The starting design was a 68-residue minibinder with three helices, set against a largely helical patch of its target, a serine aminopeptidase S33 domain-containing protein from Bacillales. All structures and binding effects described here were computed, not measured.

Target sequence: MIGCLLIHGFTGSPYEVEPIARHFEGRGWRIEAPVLAGHDGHELSLRQVTWQDWIRSAEEVLQDMLLTCRSVYVVGFSMGGLIAAHLAARYPVDKLVLLSASLFYINPRQLFKDAANIIKQHFTTGADAKEVYRRYLRKATSTPPRAVIHFRHLVKILKQELPHVTVPTLIIQGGKDDLVEPRSAEYIYSTIRSEEKYLHILPESKHIICHDCEQEQLLSLIDNFLDPGHHEHEGEIKSES

Starting binder: MLEELAAAILRYLPGPIAAKLINNIREYADNPEVLFGPDDSPRARREYEEALRDLEREARRRGWPLRP

Backbone model:
Amino acid sequence: MIGCLLIHGFTGSPYEVEPIARHFEGRGWRIEAPVLAGHDGHELSLRQVTWQDWIRSAEEVLQDMLLTCRSVYVVGFSMGGLIAAHLAARYPVDKLVLLSASLFYINPRQLFKDAANIIKQHFTTGADAKEVYRRYLRKATSTPPRAVIHFRHLVKILKQELPHVTVPTLIIQGGKDDLVEPRSAEYIYSTIRSEEKYLHILPESKHIICHDCEQEQLLSLIDNFLDPGHHEHEGEIKSES
Amino acid sequence: MLEELAAAILRYLPGPIAAKLINNIREYADNPEVLFGPDDSPRARREYEEALRDLEREARRRGWPLRP
Repeated sequence: MIGCLLIHGFTGSPYEVEPIARHFEGRGWRIEAPVLAGHDGHELSLRQVTWQDWIRSAEEVLQDMLLTCRSVYVVGFSMGGLIAAHLAARYPVDKLVLLSASLFYINPRQLFKDAANIIKQHFTTGADAKEVYRRYLRKATSTPPRAVIHFRHLVKILKQELPHVTVPTLIIQGGKDDLVEPRSAEYIYSTIRSEEKYLHILPESKHIICHDCEQEQLLSLIDNFLDPGHHEHEGEIKSES
Repeated sequence: MLEELAAAILRYLPGPIAAKLINNIREYADNPEVLFGPDDSPRARREYEEALRDLEREARRRGWPLRP
């Protein structure tokens, strides 16, 4: 039995990787997409956990899969990509997929500058006229600084483990991703020690790559990498008569 | 910088919303390595800390509900 562990990103949920789970349904795989510690949608829950708790959430599922699966694949989105790489460096993972994997961290100083501009703009150009202001306030008051601080610690620690990744690895990033700089994917590609590694840029996709306009191409790349024999049976044009 | 955000908070925001943002700014300041790197001068950190103290003092004078 093949196991496939899907790891979502910071402040996200399994929704971020759901199209991958759906794509591989019906192949006899054990597919797991855990909710990381504190990511139940409530701000207080996220405040009460540490970056180690996030890793442990995925690690516990992986450990159980390793007891019951002959081969285990790990797919990580954004922060979940760093967690996936960390697990692949420490456990007998057979293949690794990194989607919009994050090496940058939220910069609170830049958030302060953006906040000042958004507040001024809202009150000088018209109260309540700007949806941007409302979305910003909701984000700024619902994402606890403690969680941002833990995310930065996680990035700092796990980035140093990238040279210990040696498994076959597929790296995919959107060309229009405004949260993760393209240099992050290039850095990961050059830093991992895998003999088999691939880097793909989907030129029209933004950060939430699994739900973006190039989903079909994304799923095809992942499918060809994780299950190369499958589409030979499903999509092969028969040449014999 | 914090000075511009502090001015915007004090001028435009109602107390409950402002207090939430100020409490978040305080929590970031308690972890200075998150705000400042090796390229930042010691003066930049002092100026930030001074601006935060001024913001907190004015918020408390206004009776805004800051955390202890």

The binder's first helix laid L5 against target F112, A115 and A116, while binder A8, Y12 and the adjoining loop residue L13 gathered around target I119. The second helix ran past target L137, A140 and T141 and brought binder I25 and Y28 to target F112. In the following loop, binder V34 and L35 rested on target P108. Salt bridges joined binder E27 to target R47 and binder D40 to target R109.

Each variant was made from, and compared with, the best design so far, called the reference. All substitutions were in the binder.

## Variant 1: R11K

With R11K, the binder was predicted to hold the target about as tightly as before. Neither arginine nor lysine made a lasting target contact from this first-helix position, and the exchange preserved the positive charge. The starting design remained the reference.

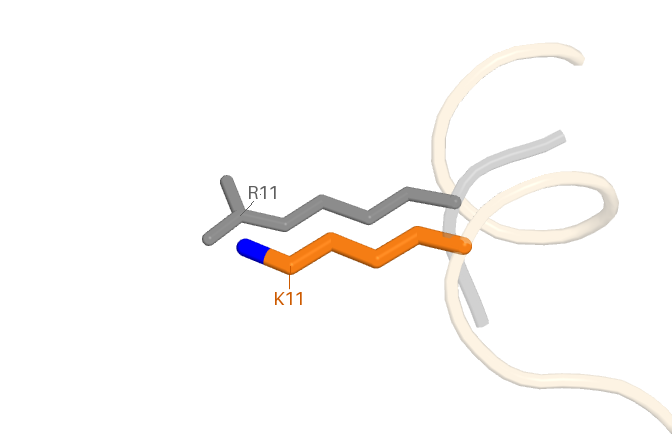
Binder R11K, with the old side chain in gray and the new in orange; target residues, blue in other close-ups, were too distant to draw. Dashes in these pictures mark polar contacts in a single prediction; the text follows the consensus of the predictions, so the two can differ.

## Variant 2: L5K

The first-helix substitution L5K greatly weakened predicted binding. Leucine had nestled against target F112, A115 and A116, whereas the lysine variant could not be placed reliably on the target. These nonpolar side chains probably offered nothing to offset the cost of burying a charge. Leucine was retained.

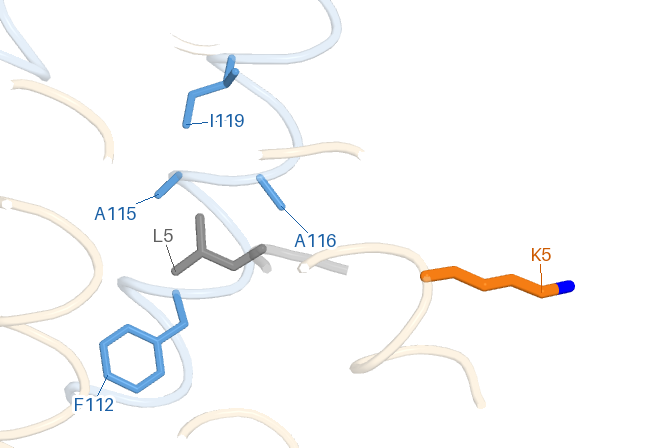
L5K, laid onto the reference pose beside target F112, A115, A116 and I119.

## Variant 3: V34A

After V34A, the modelled interaction was about as strong as before. The loop valine had touched target P108, I149 and R152, with a backbone hydrogen bond to R152; alanine sat against target P145, V148 and I149 instead. Some second-helix contacts also disappeared, including that between binder I25 and target F112. The loop seemed able to settle around a smaller side chain, but the change was not kept.

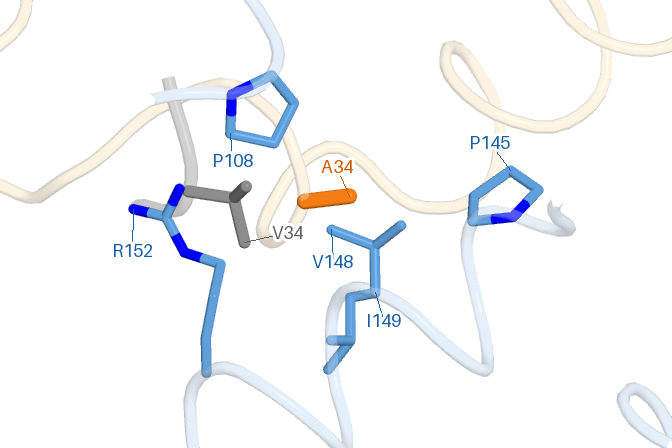
V34A among target P108, P145, V148, I149 and R152.

## Variant 4: I25L

Checked computationally, I25L looked like an improvement. Both isomers pressed on target F112 from the second helix. Nearby, binder L35 gained a backbone hydrogen bond to target N107, while binder V34 lost contact with target P108. Leucine branches farther from the backbone and generally suits helices better, so it may have improved the fit or steadied the helix. This variant became the reference.

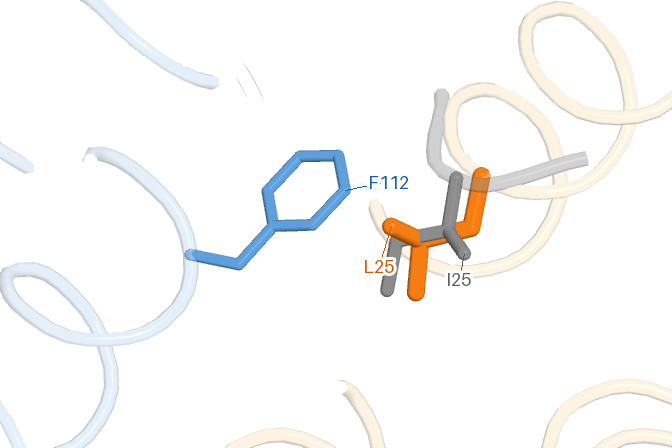
I25L beside target F112.

## Variant 5: N24Q

With N24Q in place, the binder outperformed the reference in the predictions. Asparagine, on the second helix, had hydrogen-bonded to the backbone of target A140 and touched P145. Glutamine, one methylene longer, lay against target T141 and bonded to the backbone of T143.

Binder Y28 also gained a hydrogen bond to that backbone and a contact with target P144, and binder N31 reached target P145. Some contacts lapsed, including the recent bond to target N107, but a closer fit around the target's T143 loop plausibly outweighed them. N24Q was carried forward with I25L.

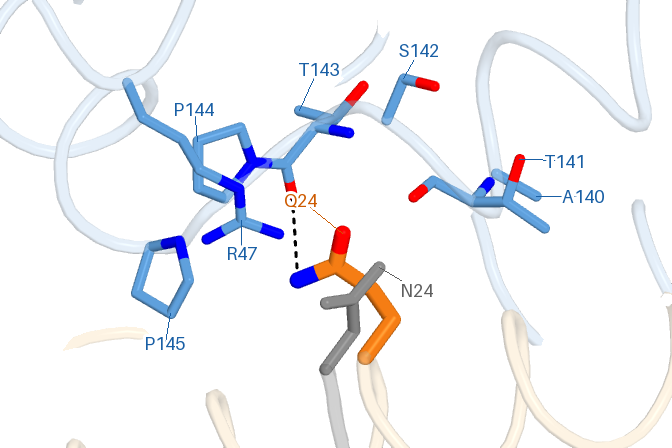
N24Q beside target R47 and the stretch from A140 to P145.

## Variant 6: L25K

The substitution L25K worsened predicted binding. Lysine still touched target F112, as leucine had, but binder Y28 lost target P144, and new contacts elsewhere, such as binder M1 with target F112, did not compensate. Lysine's hydrocarbon stem can lie against a ring, but its charged tip was probably ill suited to this setting. The reference kept leucine.

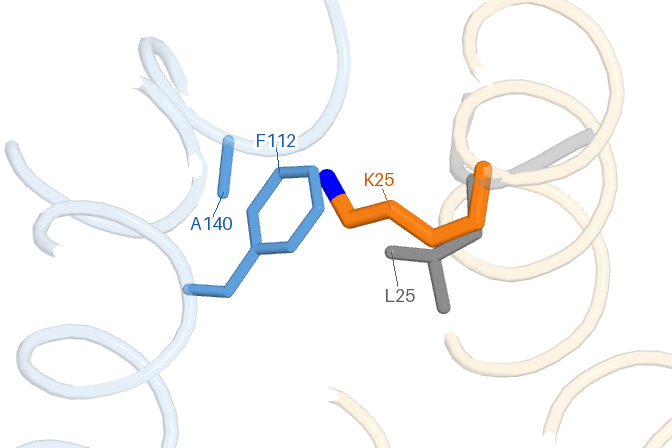
L25K near target F112 and A140.

## Variant 7: R11K, N31L and Y48F

With R11K, N31L and Y48F, the modelled binder appeared to bind about as tightly as the reference. Binder position 11 stayed clear of the target, and leucine at loop position 31 touched target P145 as asparagine had. In the third helix, binder Y48 had only grazed target F112, and phenylalanine made no persistent contact. Little changed at the interface, and none was adopted.

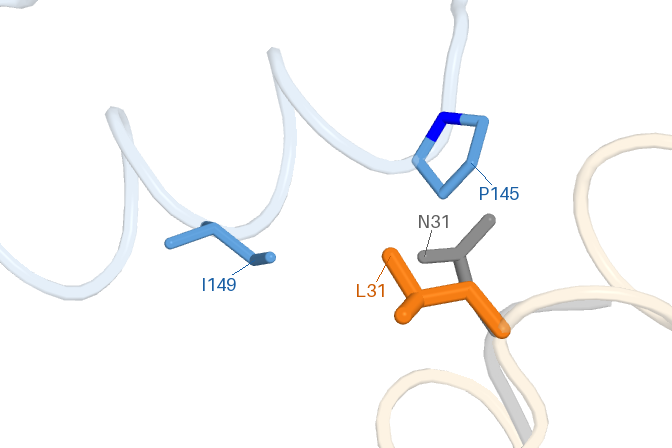
N31L beside target P145 and I149.

## Variant 8: L5I, L13F and Y28A

Together, L5I, L13F and Y28A severely weakened predicted binding, leaving no dependable bound arrangement. Binder Y28 had spanned target P108, F112, P144, P145 and V148 and hydrogen-bonded to the backbone of T143, a reach alanine could not supply. The other substitutions reshaped the leucines facing target F112 and I119. Losing the tyrosine was a plausible cause, but the effects could not be separated, and the set was discarded.

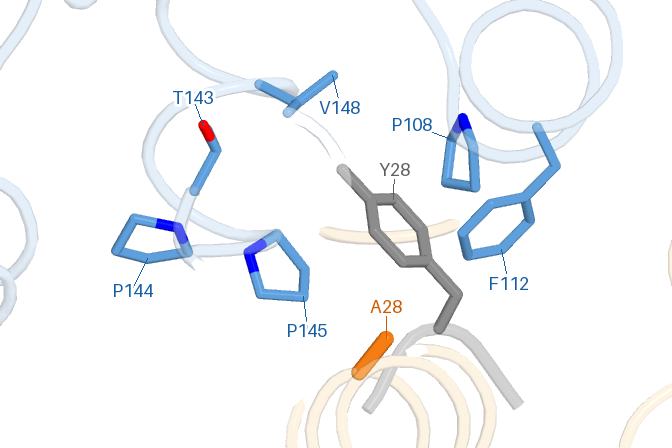
Y28A among target P108, F112, T143, P144, P145 and V148.

## Variant 9: D30N

D30N left the computed interaction essentially undisturbed. Neither aspartate nor asparagine engaged the target from the end of the second helix, consistent with this charge mattering little by itself. The reference was unchanged.

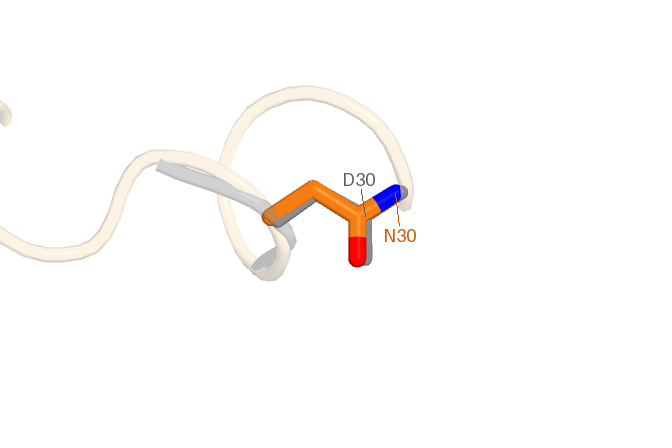
D30N, with no target residue near enough to draw.

## Variant 10: Y28R, N31F and D40I

When modelled, Y28R, N31F and D40I looked like a major setback, and no convincing complex emerged. Arginine put a charge where binder Y28 had met a largely nonpolar surface, phenylalanine added bulk beside target P145, and isoleucine could not reproduce the salt bridge from binder D40 to target R109. Any of these could have contributed, and none was kept.

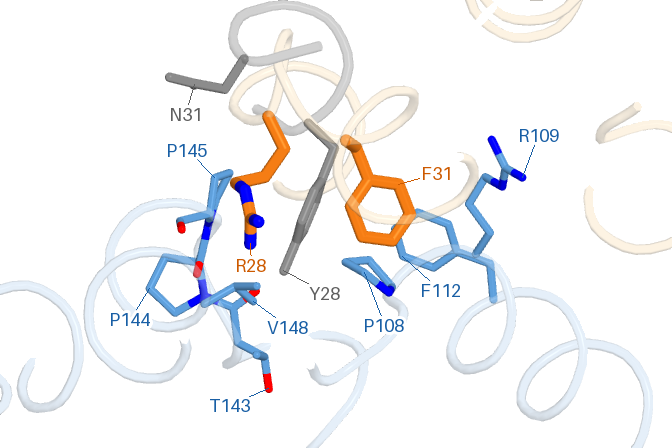
Y28R and N31F, laid onto the reference pose near target P108, R109, F112, T143 to P145, and V148.

## Variant 11: E4D, L25D and F36S

With E4D, L25D and F36S in place, the binder fell far below the reference in the predictions, and its position on the target became uncertain. Binder E4 had only brushed target A116, whereas L25 had rested on target F112 and F36 on target R109. A carboxylate against the aromatic ring was a likely liability, in keeping with L25K, although removing the loop phenylalanine may also have mattered. The reference stood.

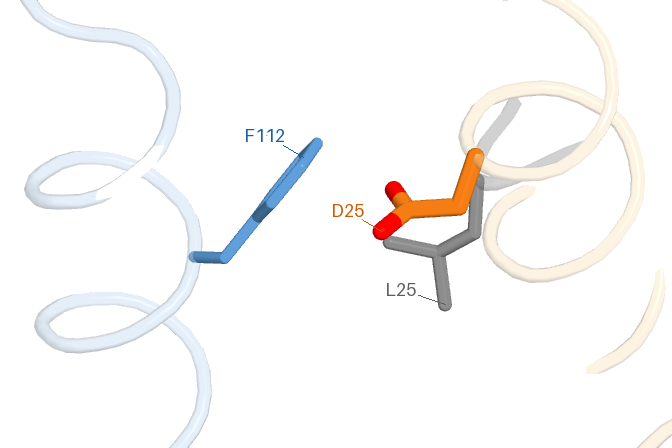
L25D, laid onto the reference pose beside target F112.

## Variant 12: R11K

R11K, now tried alone on the binder carrying I25L and N24Q, left predicted binding much as it was. Neither side chain formed a stable contact with the target, and arginine stayed.

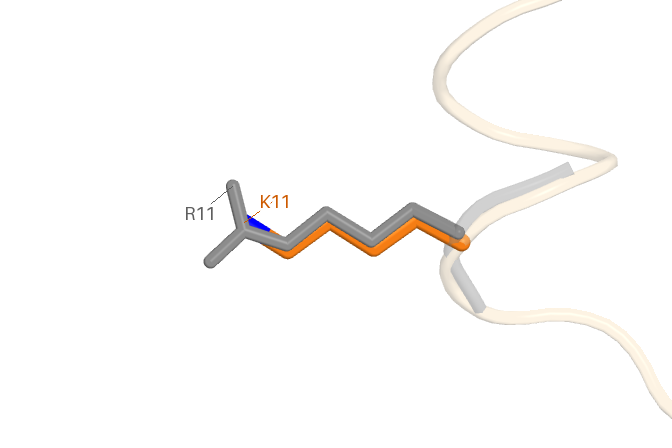
R11K, with no target residue within drawing range.

## Variant 13: L13F

With L13F alone, the binder was predicted to bind far less tightly. Phenylalanine touched target I119 as leucine had, and binder L21 even gained a contact with target L137, so the contacts did not explain the loss. The larger, rigid ring may have fitted poorly in the loop between the first two helices. L13F was rejected, and its effect showed why variant 8 could not be blamed on Y28A alone.

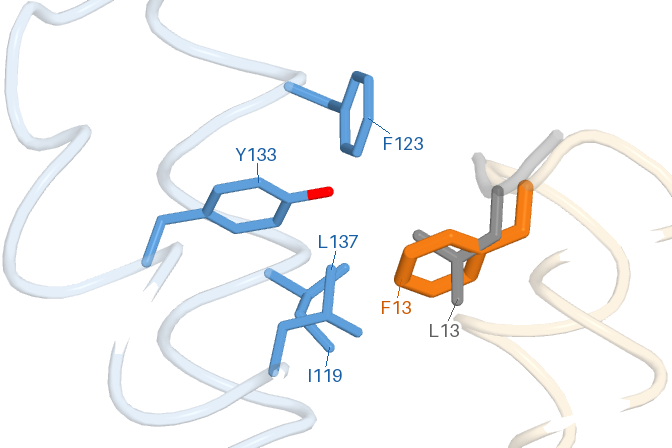
L13F among target I119, F123, Y133 and L137.

## Variant 14: E27I

The second-helix substitution E27I weakened computed binding. Isoleucine preserved the contact with target P145 but gave up the salt bridge to target R47. Neighboring binder Y28 also lost target P108 and F112 and its hydrogen bond to T143, although binder M1 and L2 gained contacts with target F112. Glutamate may therefore have both attracted the target and helped position the helix. It was retained.

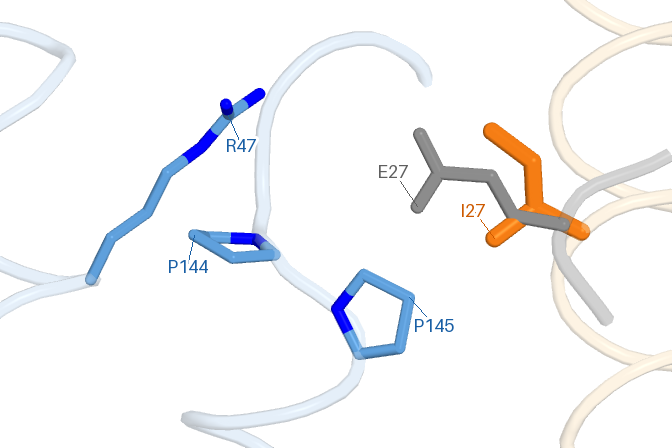
E27I beside target R47, P144 and P145.

## Variant 15: A6K, N23D and D30N

Through A6K, N23D and D30N together, the predicted interaction was reinforced. None of these positions, in the first and second helices, made a sustained target contact before or after, so direct contacts offered no explanation. The redistributed surface charge may have acted indirectly. D30N alone had been neutral, but no single substitution could be credited. All three entered the reference.

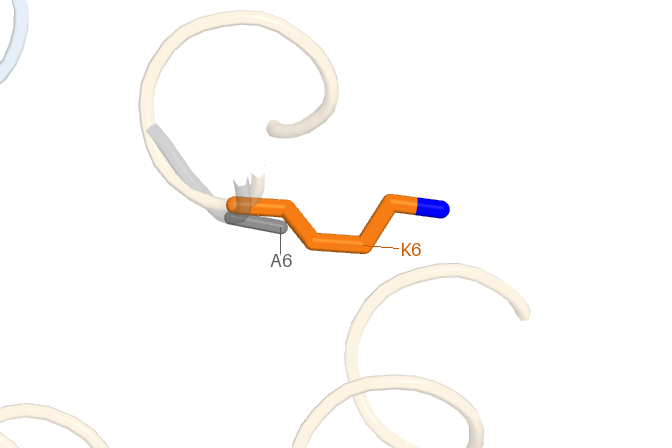
A6K, with no target residue close enough to show.

## Variant 16: R11K

Computed on this new reference, R11K again made no appreciable difference. Despite the altered charges elsewhere on the binder, position 11 still had no regular partner on the target, and the substitution was set aside.

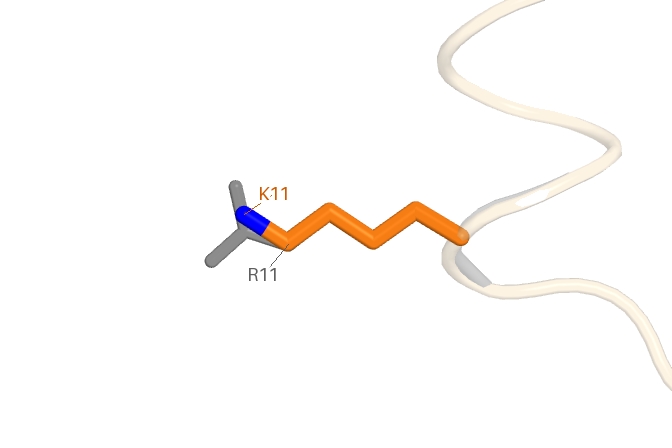
R11K, again with no target residue near enough to draw.

## Variant 17: A8R, L21I and L35P

With A8R, L21I and L35P in place, the binder was predicted to fall far short of the reference, and it shifted on the target. Binder A8 had sat against target I119, and L21 against target A140 and T141; their replacements only skimmed these residues. Binder L35 had touched target P108 and R109, with a backbone hydrogen bond to R109, whereas proline met target Y105 and R152. Binder L5 also lost target A115 and A116. Added bulk, altered branching and a constrained loop could each have disturbed the fit. None was adopted.

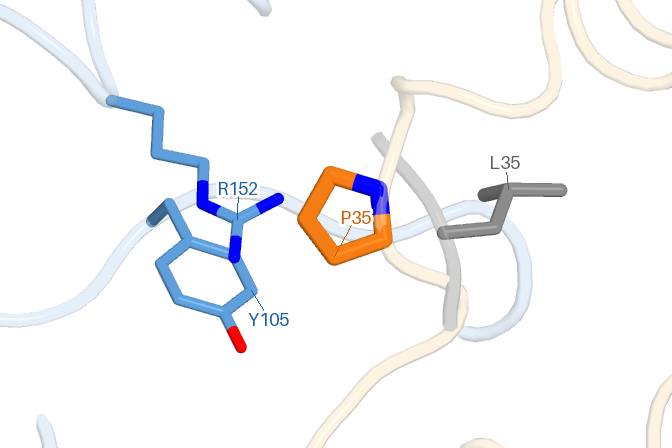
L35P near target Y105 and R152, with the old binder laid onto the new pose.

## The resulting design

The best design carried A6K, N23D, N24Q, I25L and D30N. It was predicted to bind far better than the starting design, with a confidently modelled interface.

Final binder: MLEELKAAILRYLPGPIAAKLIDQLREYANNPEVLFGPDDSPRARREYEEALRDLEREARRRGWPLRP

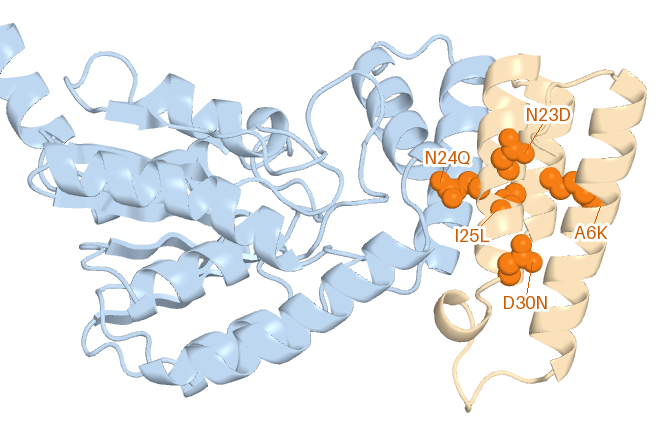
The final complex, with the target in pale blue, the binder in pale orange and the substituted side chains as orange spheres.

The predictions favored nonpolar side chains against target F112 and I119: leucine at binder positions 5, 13 and 25, accompanied by A8 and Y12. Lysine at 5 or 25 and phenylalanine at 13 were each unfavorable alone. Along the target's T143 loop, they favored glutamine at binder position 24, which hydrogen-bonded to the target backbone alongside binder Y28. That tyrosine, binder L21 and the loop residues L35 and F36 appeared worth preserving, although they were replaced only in combinations.

Charge was favored where it had a partner, most clearly binder E27 opposite target R47; the final model also paired binder D40 with target R109 and binder K20 with target E43. Binder positions 11, 30, 31, 34 and 48 tolerated the changes tried, and one set of changes away from the interface helped. Overall, the predictions favored keeping the salt bridges, reaching the target's backbone with polar groups, and avoiding charge or extra bulk in the nonpolar center.